# Editing a minibinder against a bacterial tyrosine phosphatase

The target is a low molecular weight phosphotyrosine protein phosphatase from Burkholderiaceae. The site covers an edge of its β-sheet and the neighbouring loops and helices, where tryptophans and aliphatic side chains lie among charged ones.

Target sequence: MIRQLLVVCTANICRSPVIASVLAECLPGVAVSSAGVAAKAGLPADPVATAVLEARKGFDISGHRSRPLIRSMCEAADLILVMERGQREIIQERFKSAWGKTWTLDAGEDVFDPVGYPRHVYDEWLEHILKKADTWANRVAGINGDSAKA

Starting minibinder, 93 residues: DEVRFRVSENFVSVTIDFDRDIEDDRDELADALAKGAYDPDEMIINFRRDGGGYRVSIYIFFEPSEEGMRRALRRVRELARIVADFIRRLARR

The predicted pose of the binder on its target:
């Protein structure tokens, strides 16, 4: 049973909060949260990411505040989704409890960070993210014996 | 100790329920799984205390095909061997 899902990126201002918001909406029975392997605490989500997500899905992440990844978050999570293969290796080495339950969002390639690019790059990035999040939502729902929301 | 299996369209799950708390020995089991059957691109492994006992849950994803299922079931057999060896080692302590 996957009841707590943790999404991790570097800074916890763009990739992980967007993906966590999407997964939370798809998986109402799952507590979905996010953190960053090198995040500063208390920063808002990237403004362009916030705008693109609201425009595309109507989801509001304006309340998001960044937080650094800590051991207790790894311990509590049933599944940890990272953006990059290198992040998986670092987390599993640093936090023993993360071993076995840390996966990349996209098995084929690392999910790039769109911060600092023009809005149309965020739009294309978001379409890719939505597809991968849908795949993971279906996997988690299948494990839990539920149906994922679209 | 009990082992249960569930087969779904695109994954198989293996649940191992131990009658005692094995938290102090979880790293030995994790190391054995890592050397043998574990694949971070196909598997999720959870370790959790469960009352006075302990639960290890393994989910193995596969492409929904006869070949994919056959590969997944082969991994299940390997996992079962690793867990059985681990249980025997615990009994000797």
């Amino acid at each position: 049973m996957i009841r707590q899902l943790l999404v991790v990126c570097t800074a916890n201002i763009c990739r992980s909060p967007v993906i966590a918001s999407v997964l939370a909406e798809c998986l109402p029975g799952v507590a979905v949260s996010s953190a960053g392997v090198a995040a500063k605490a208390g920063l808002p989500a990237d403004p362009v990411a916030t705008a693109v997500l609201e425009a595309r899905k109507g989801f509001d992440i304006s309340g998001h505040r960044s937080r650094p990844l800590i051991r207790s978050m790894c311990e509590a999570a049933d599944l940890i989704l990272v953006m990059e293969r290198g992040q998986r290796e670092i987390i599993q080495e640093r936090f023993k409890s993360a071993w076995g339950k840390t996966w990349t969002l996209d098995a084929g390639e690392d999910v790039f960070d769109p911060v600092g690019y023009p809005r149309h790059v965020y739009d294309e990035w978001l379409e890719h993210i939505l597809k991968k999040a849908d795949t993971w939502a279906n996997r988690v729902a299948g494990i839990n014996g539920d149906s994922a929301k679209a | 100790d009990e082992v249960r299996f569930r087969v779904s369209e695109n994954f198989v799950s293996v649940t191992i329920d131990f009658d005692r708390d094995i938290e102090d020995d979880r790293d030995e089991l994790a190391d054995a799984l890592a050397k043998g059957a574990y694949d971070p691109d196909e598997m999720i492994i959870n370790f959790r205390r469960d009352g006075g006992g302990y639960r290890v849950s393994i989910y193995i994803f596969f492409e929904p095909s006869e070949e994919g299922m056959r590969r997944a079931l082969r991994r299940v057999r390997e996992l079962a061997r690793i867990v059985a060896d681990f249980i025997r080692r615990l009994a000797r302590r």

Every structure and every shift in binding here comes from computation, not experiment. Each mutant is built on the best design so far, called the baseline, and compared with it. Target residues are always labelled as such, and all others belong to the binder.

## 1. Y38D/P40E/D41L/R48S

In a binder loop, Y38 rests against target W99 and G100, P40 touches target R88, and D41 pairs with target R85 and R88. On strand 3, R48 forms a salt bridge with target D78.

Computed binding goes down sharply. The binder shifts position, L41 only grazes target W103, and the other new side chains find no steady partner. Losing charge pairs and an aromatic contact together is the likely cause.

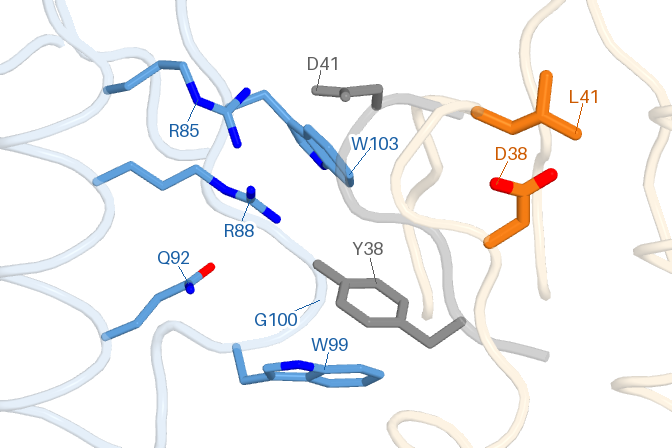
D41L and Y38D near target R85, R88, W99 and W103, with old side chains gray, new ones orange and target residues blue. These views use one predicted model apiece and draw its polar contacts as dashes; some don't hold up in repeat predictions, and the text doesn't count them.

## 2. F11E/A30R

F11, on strand 2, lies against target G142 and I143, while A30 in helix 1 touches target W99.

The modelled interaction gets weaker. E11 keeps only target I143, and R30 still meets target W99 but sits close to target K96. Either a carboxylate on a nonpolar patch or repulsion between positive charges could be responsible.

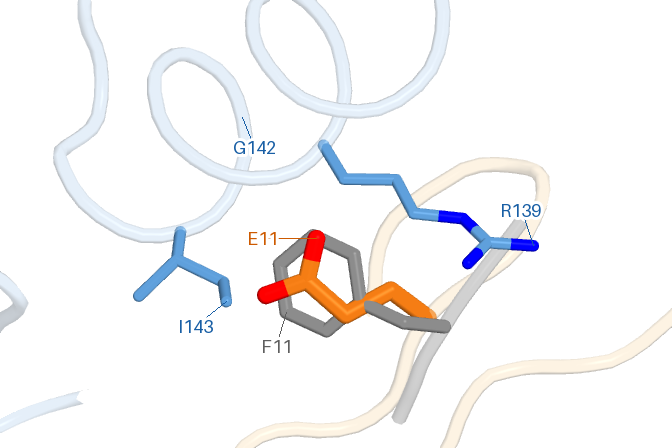
F11E beside target R139, G142 and I143.

## 3. A34K/E42N/N46S/F47A

A34 in helix 1 and F47 on strand 3 both contact target W99. Loop residue E42 brushes target W103, and N46 on strand 3 touches target D78.

Predicted affinity falls steeply. K34 and N42 roughly preserve the old contacts, but A47 loses the tryptophan and S46 hardly reaches the aspartate. The shortened strand 3 side chains are the natural suspects.

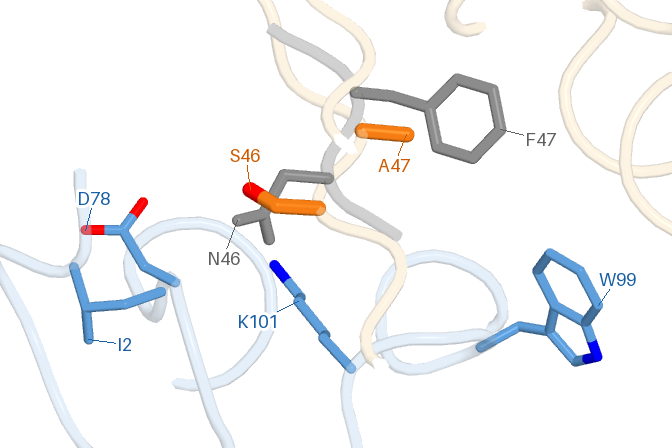
N46S and F47A with target D78, W99 and K101.

## 4. D27A/A34K/P40G/Y59H

D27 in helix 1 pairs with target K96, A34 touches target W99, and P40 meets target R88. On strand 4, Y59 leans on target I143 and hydrogen-bonds to the backbone of target M1.

This mutant is more likely to bind, by the model, and becomes the baseline. K34 and H59 retain target W99 and I143 respectively, while A27 and G40 make no lasting contact. L33 now reaches target W99 and E42 settles against target W103, although Y38 disengages and D41 loses target R85. Glycine may let the loop rearrange, but no single edit can take the credit.

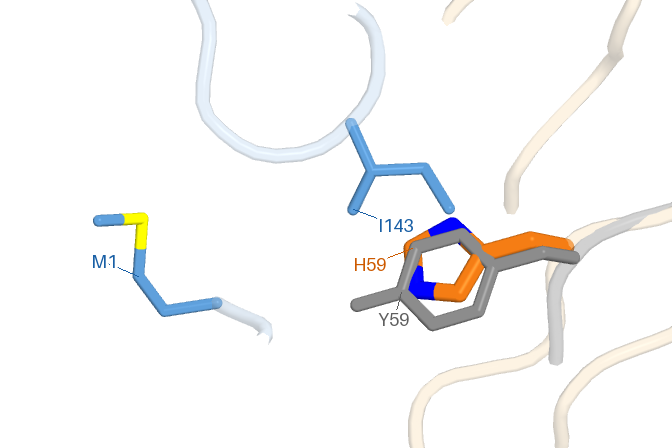
Y59H next to target M1 and I143.

## 5. R6E/L33F/Y38R/R48L

R6, on strand 1, hydrogen-bonds to the backbone of target G142 and I143. L33 in helix 1 touches target W99, Y38 has no steady partner, and R48 pairs with target D78.

Computed binding drops a long way, and the binder can no longer be placed reliably. There are no new contacts to interpret, though removing both arginines plausibly costs useful polar anchors.

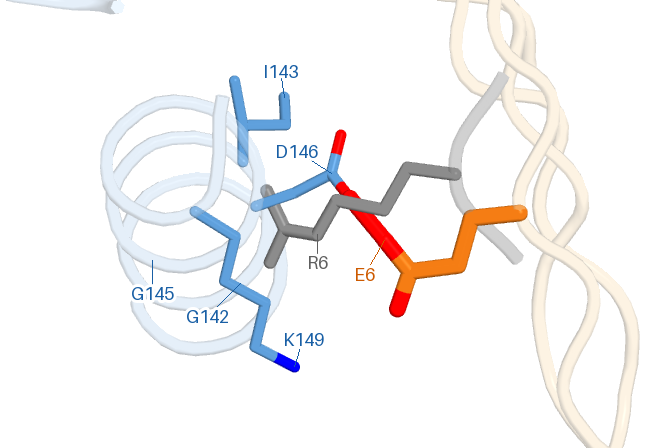
R6E near target G142, I143 and D146.

## 6. A27D/M43H

A27, which has no steady contact, reverts to aspartate. M43 on strand 3 makes a backbone hydrogen bond to target W103.

Predicted affinity rises, and both edits are carried forward. H43 keeps the backbone bond and adds contact with target G100 and W103. Nearby, E42 reaches target W136 and N46 fits against target D78. Because D27 does not recover its salt bridge, the histidine ring seems the likelier contributor.

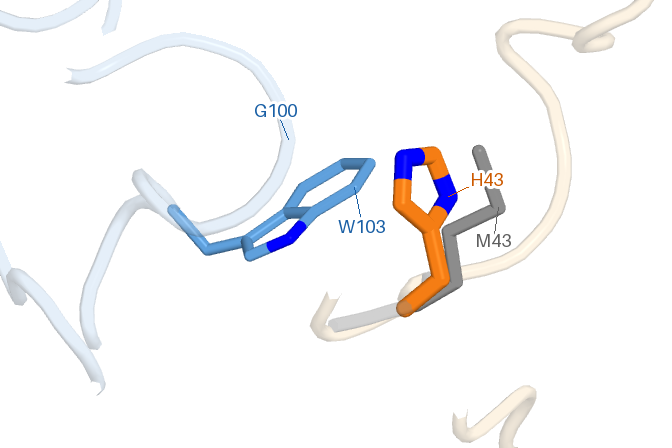
M43H alongside target G100 and W103.

## 7. R6S/D50H

R6 bonds to the backbone of target G142 and I143, whereas D50 on strand 3 has no regular partner.

Computed binding stays about level, so the baseline is kept. Neither new residue engages the target, but R26 gains a hydrogen bond to the backbone of target S97. The R6 bonds may be dispensable, or their loss may be offset.

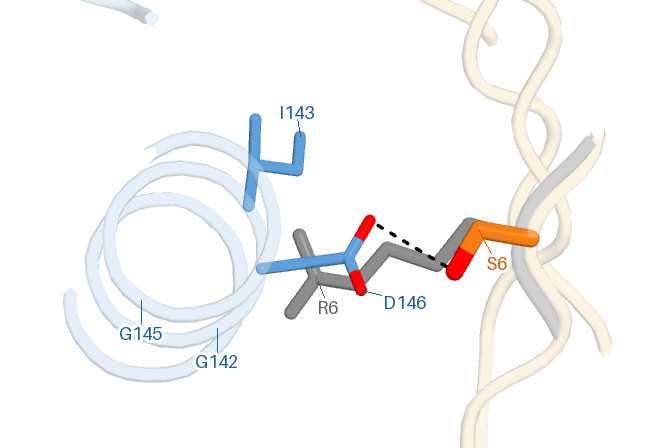
R6S with target G142, I143, G145 and D146.

## 8. D39I/E42R

Both loop acids form salt bridges in the baseline, D39 with target R88 and E42 with target R139. E42 also lies against target W103 and W136.

The modelled interaction gets much weaker. Neither replacement holds a contact, and I44 loses target I2. A surface bearing arginines probably favors acids over a hydrocarbon or another positive charge.

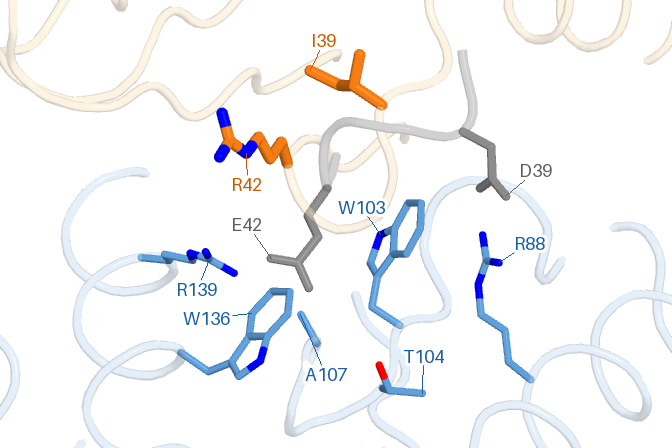
E42R and D39I among target R88, W103, W136 and R139.

## 9. D39P/N46S

D39 pairs with target R88, while N46 touches target D78 and hydrogen-bonds to its backbone.

These edits are expected to reduce affinity greatly. P39 and S46 both lose their partners, and E42 slips off target W136. Serine may be too short to stand in for asparagine, and proline removes a charge while possibly constraining the loop.

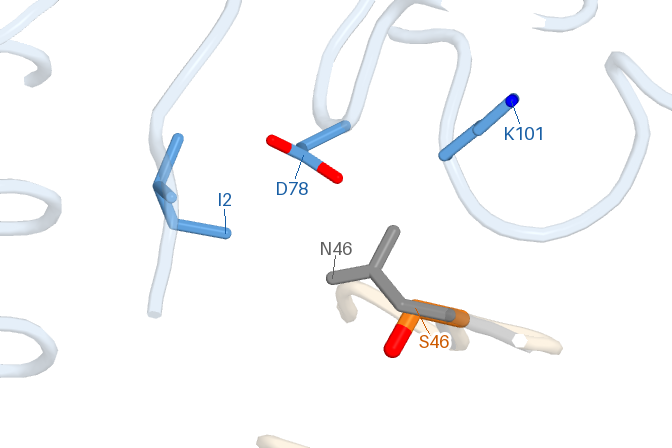
N46S near target I2, D78 and K101.

## 10. E42S/I44F

E42 spans target W103, W136 and R139. On strand 3, I44 nestles against target I2 and L79.

By the model, this mutant is far less likely to bind, and no dependable arrangement of the complex emerges. Serine cannot supply the salt bridge, and phenylalanine may crowd the isoleucine's space, but both explanations are conjecture.

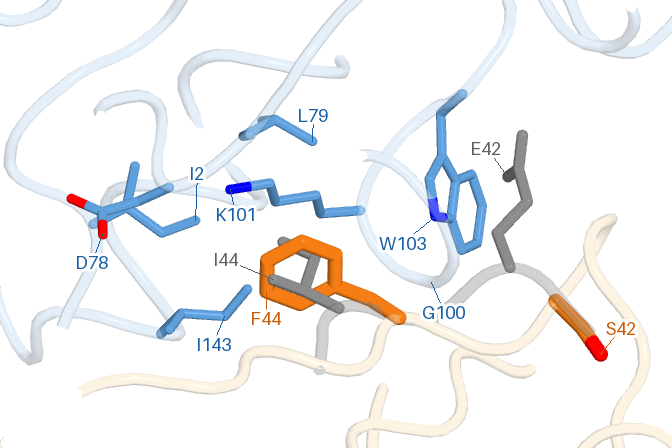
I44F and E42S with target I2, L79 and W103.

## 11. L33F/H59D

L33 contacts target W99, and H59 rests on target I143.

Predicted affinity falls sharply. Despite its size, F33 only skims the tryptophan. D59 stays against the isoleucine, while H43 loses target G100. A poorly fitting ring, a charge beside a nonpolar side chain, or both could explain the drop.

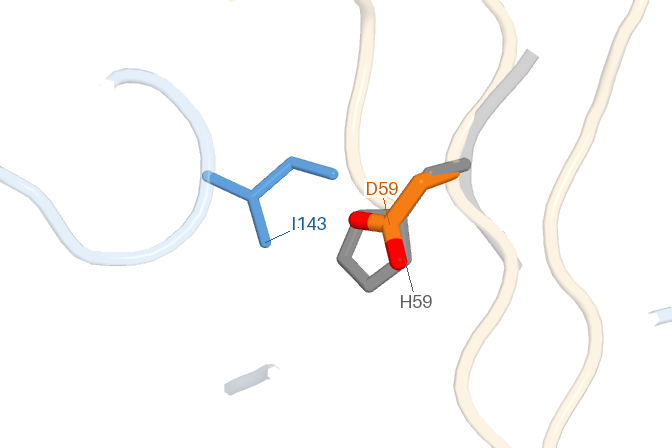
H59D beside target I143.

## 12. F11M/F61I

F11 covers target G142 and I143, and F61 on strand 4 covers target R139 and I143.

Computed binding goes down by a wide margin. M11 touches target R139 and I143, but I61 keeps only the arginine, and E42 and I44 also lose contacts. Flat rings may cover this helix end better than aliphatic chains do.

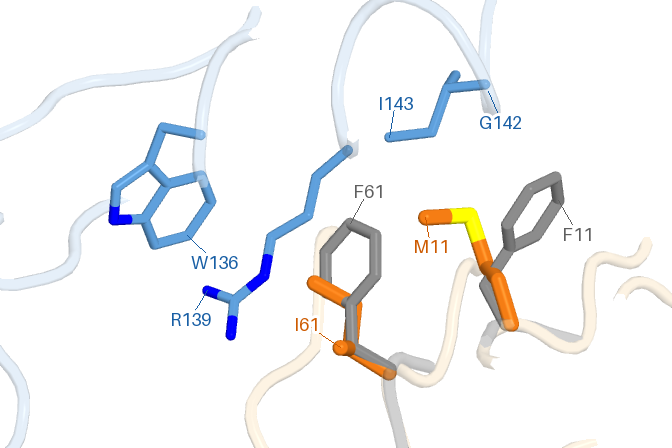
F61I and F11M around target W136, R139, G142 and I143.

## 13. F11Y/R26P

F11 sits on target G142 and I143, while R26 in helix 1 makes glancing contact with target S97.

The result is a much weaker modelled interaction. Both new residues keep those contacts, so their direct partners explain little. Proline may disturb helix 1, which would fit A30 leaving target W99 as A37 arrives, though the added tyrosine hydroxyl could also matter.

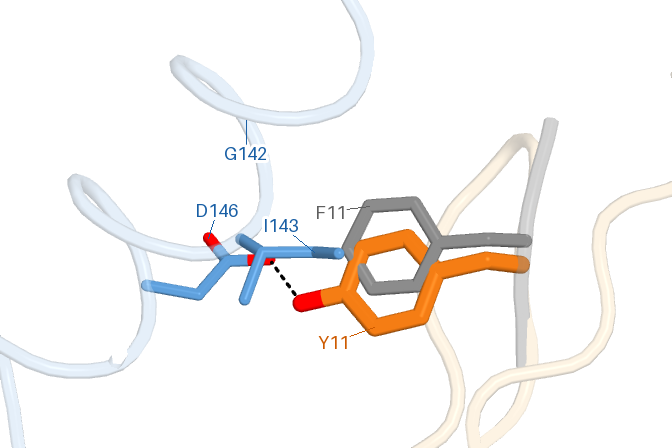
F11Y near target G142, I143 and D146.

## 14. R6V/E42S

R6 bonds to the backbone of target G142 and I143. E42 contacts target W103 and W136 and pairs with target R139.

Predicted affinity takes a large fall. V6 has no steady partner, and S42 merely brushes target W103. Since mutant 7 gives up R6 with little change, losing the glutamate is the more probable cause.

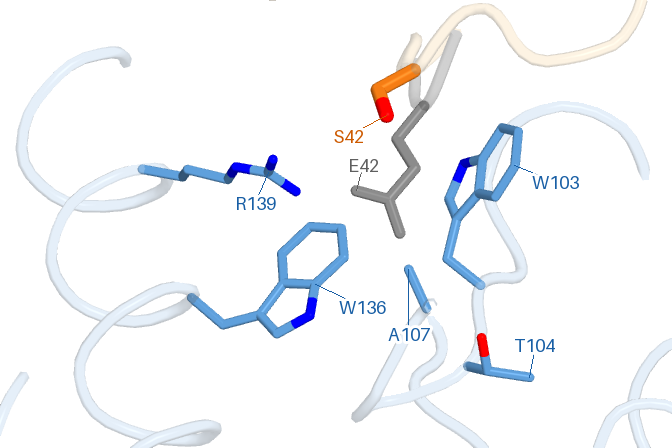
E42S with target W103, W136 and R139.

## 15. F11Q/H43N

F11 meets target G142 and I143, and H43 lies against target G100 and W103.

Computed binding goes down. Q11 gains hydrogen bonds to the backbone of target R139 and I143, while N43 keeps only its backbone bond to target W103. The new polar bonds apparently do not repay the loss of the rings.

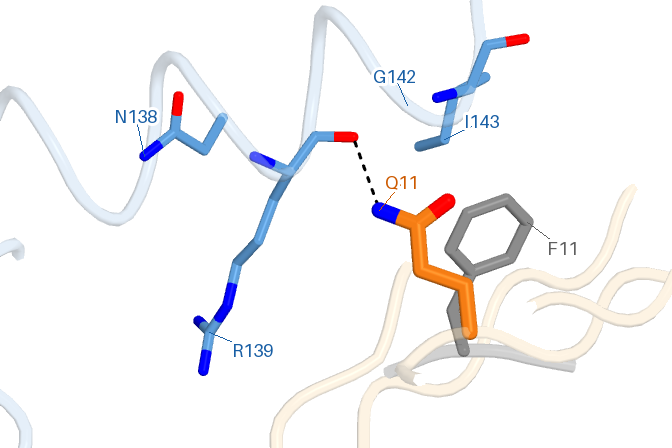
F11Q beside target R139, G142 and I143.

## 16. H43L/N46S

On strand 3, H43 touches target G100 and W103, and N46 engages target D78.

The pair is expected to reduce affinity substantially. L43 retains target G100 and the backbone bond but no longer lies against target W103. S46 loses its partner, and E42 leaves target W103 and W136. Histidine may help organize this patch in a way leucine cannot.

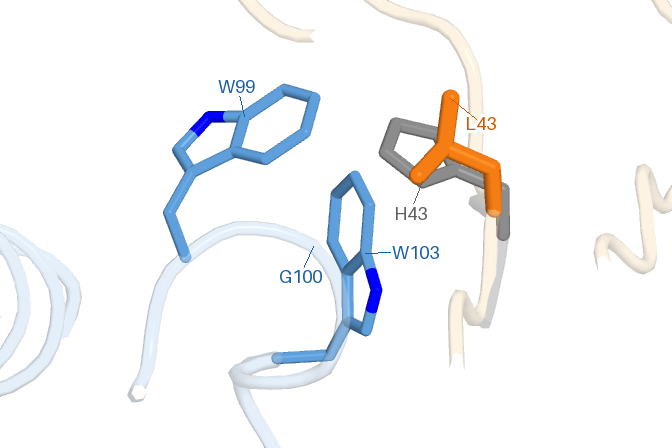
H43L with target W99, G100 and W103.

## 17. F11V/H59Y

F11 and H59 share target I143, and F11 also reaches target G142.

The modelled interaction weakens. V11 keeps the same partners and Y59 restores the bond to the backbone of target M1, though H43 loses target G100. The contacts do not clearly explain this result, although valine does offer less surface than phenylalanine.

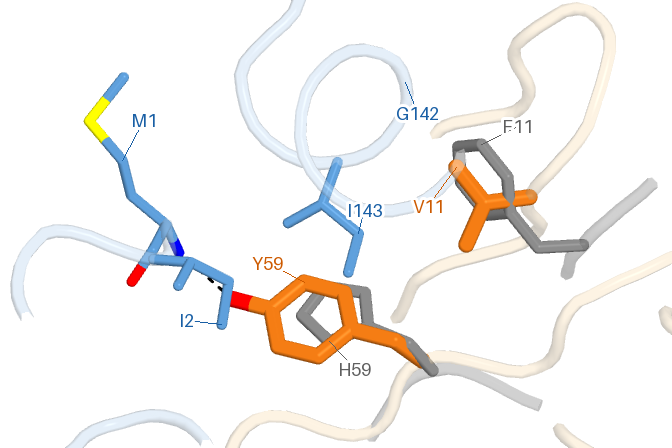
F11V and H59Y near target M1, G142 and I143.

## 18. N46S/R48S

N46 bonds to the backbone of target D78. R48 pairs with that aspartate and bonds to the backbone of target E75, A76 and A77.

Predicted affinity falls. Neither serine holds a contact, probably for lack of reach. The drop is smaller than in mutants 9 and 16, which also carry N46S, suggesting that D39P and H43L have costs of their own.

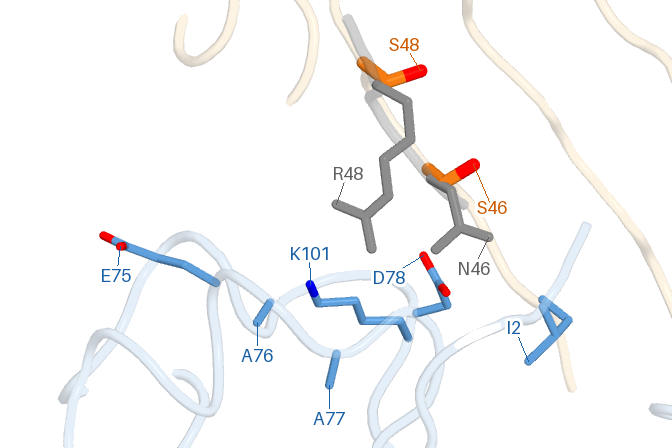
R48S and N46S facing target E75, A76, A77 and D78.

## The best design and what the target wants

The best design is mutant 6, which differs from the start by A34K/P40G/M43H/Y59H. Its predicted binding is far stronger than the starting design's, and its interface is modelled with confidence.

Final sequence: DEVRFRVSENFVSVTIDFDRDIEDDRDELADALKKGAYDGDEHIINFRRDGGGYRVSIHIFFEPSEEGMRRALRRVRELARIVADFIRRLARR

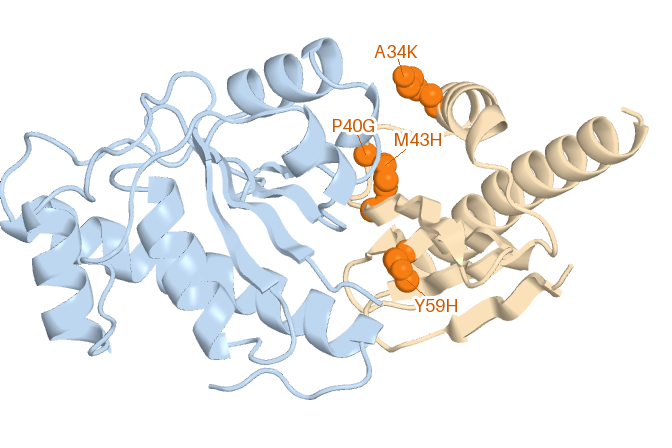
The final complex, with the target pale blue, the binder pale orange and side chains that differ from the start as orange spheres.

The predictions favor an interface centred on strand 3, where H43 and I45 make backbone hydrogen bonds to target W103 and G100. Along that strand they prefer a histidine ring at 43, isoleucine at 44, and polar side chains long enough to reach target D78, as N46 and R48 do. In the preceding loop they favor acids at 39 and 42, facing target R88 and R139.

On the flanks, the favored design sets the rings of F11, H59 and F61 around target I143, and A30, L33 and K34 against target W99. R6 looks more negotiable.

The predictions argue against shortening the polar side chains on strand 3, removing the acids at 39 and 42, placing carboxylates against target I143, or putting proline in helix 1. Every mutant combines edits, so each of these single-position preferences remains an inference.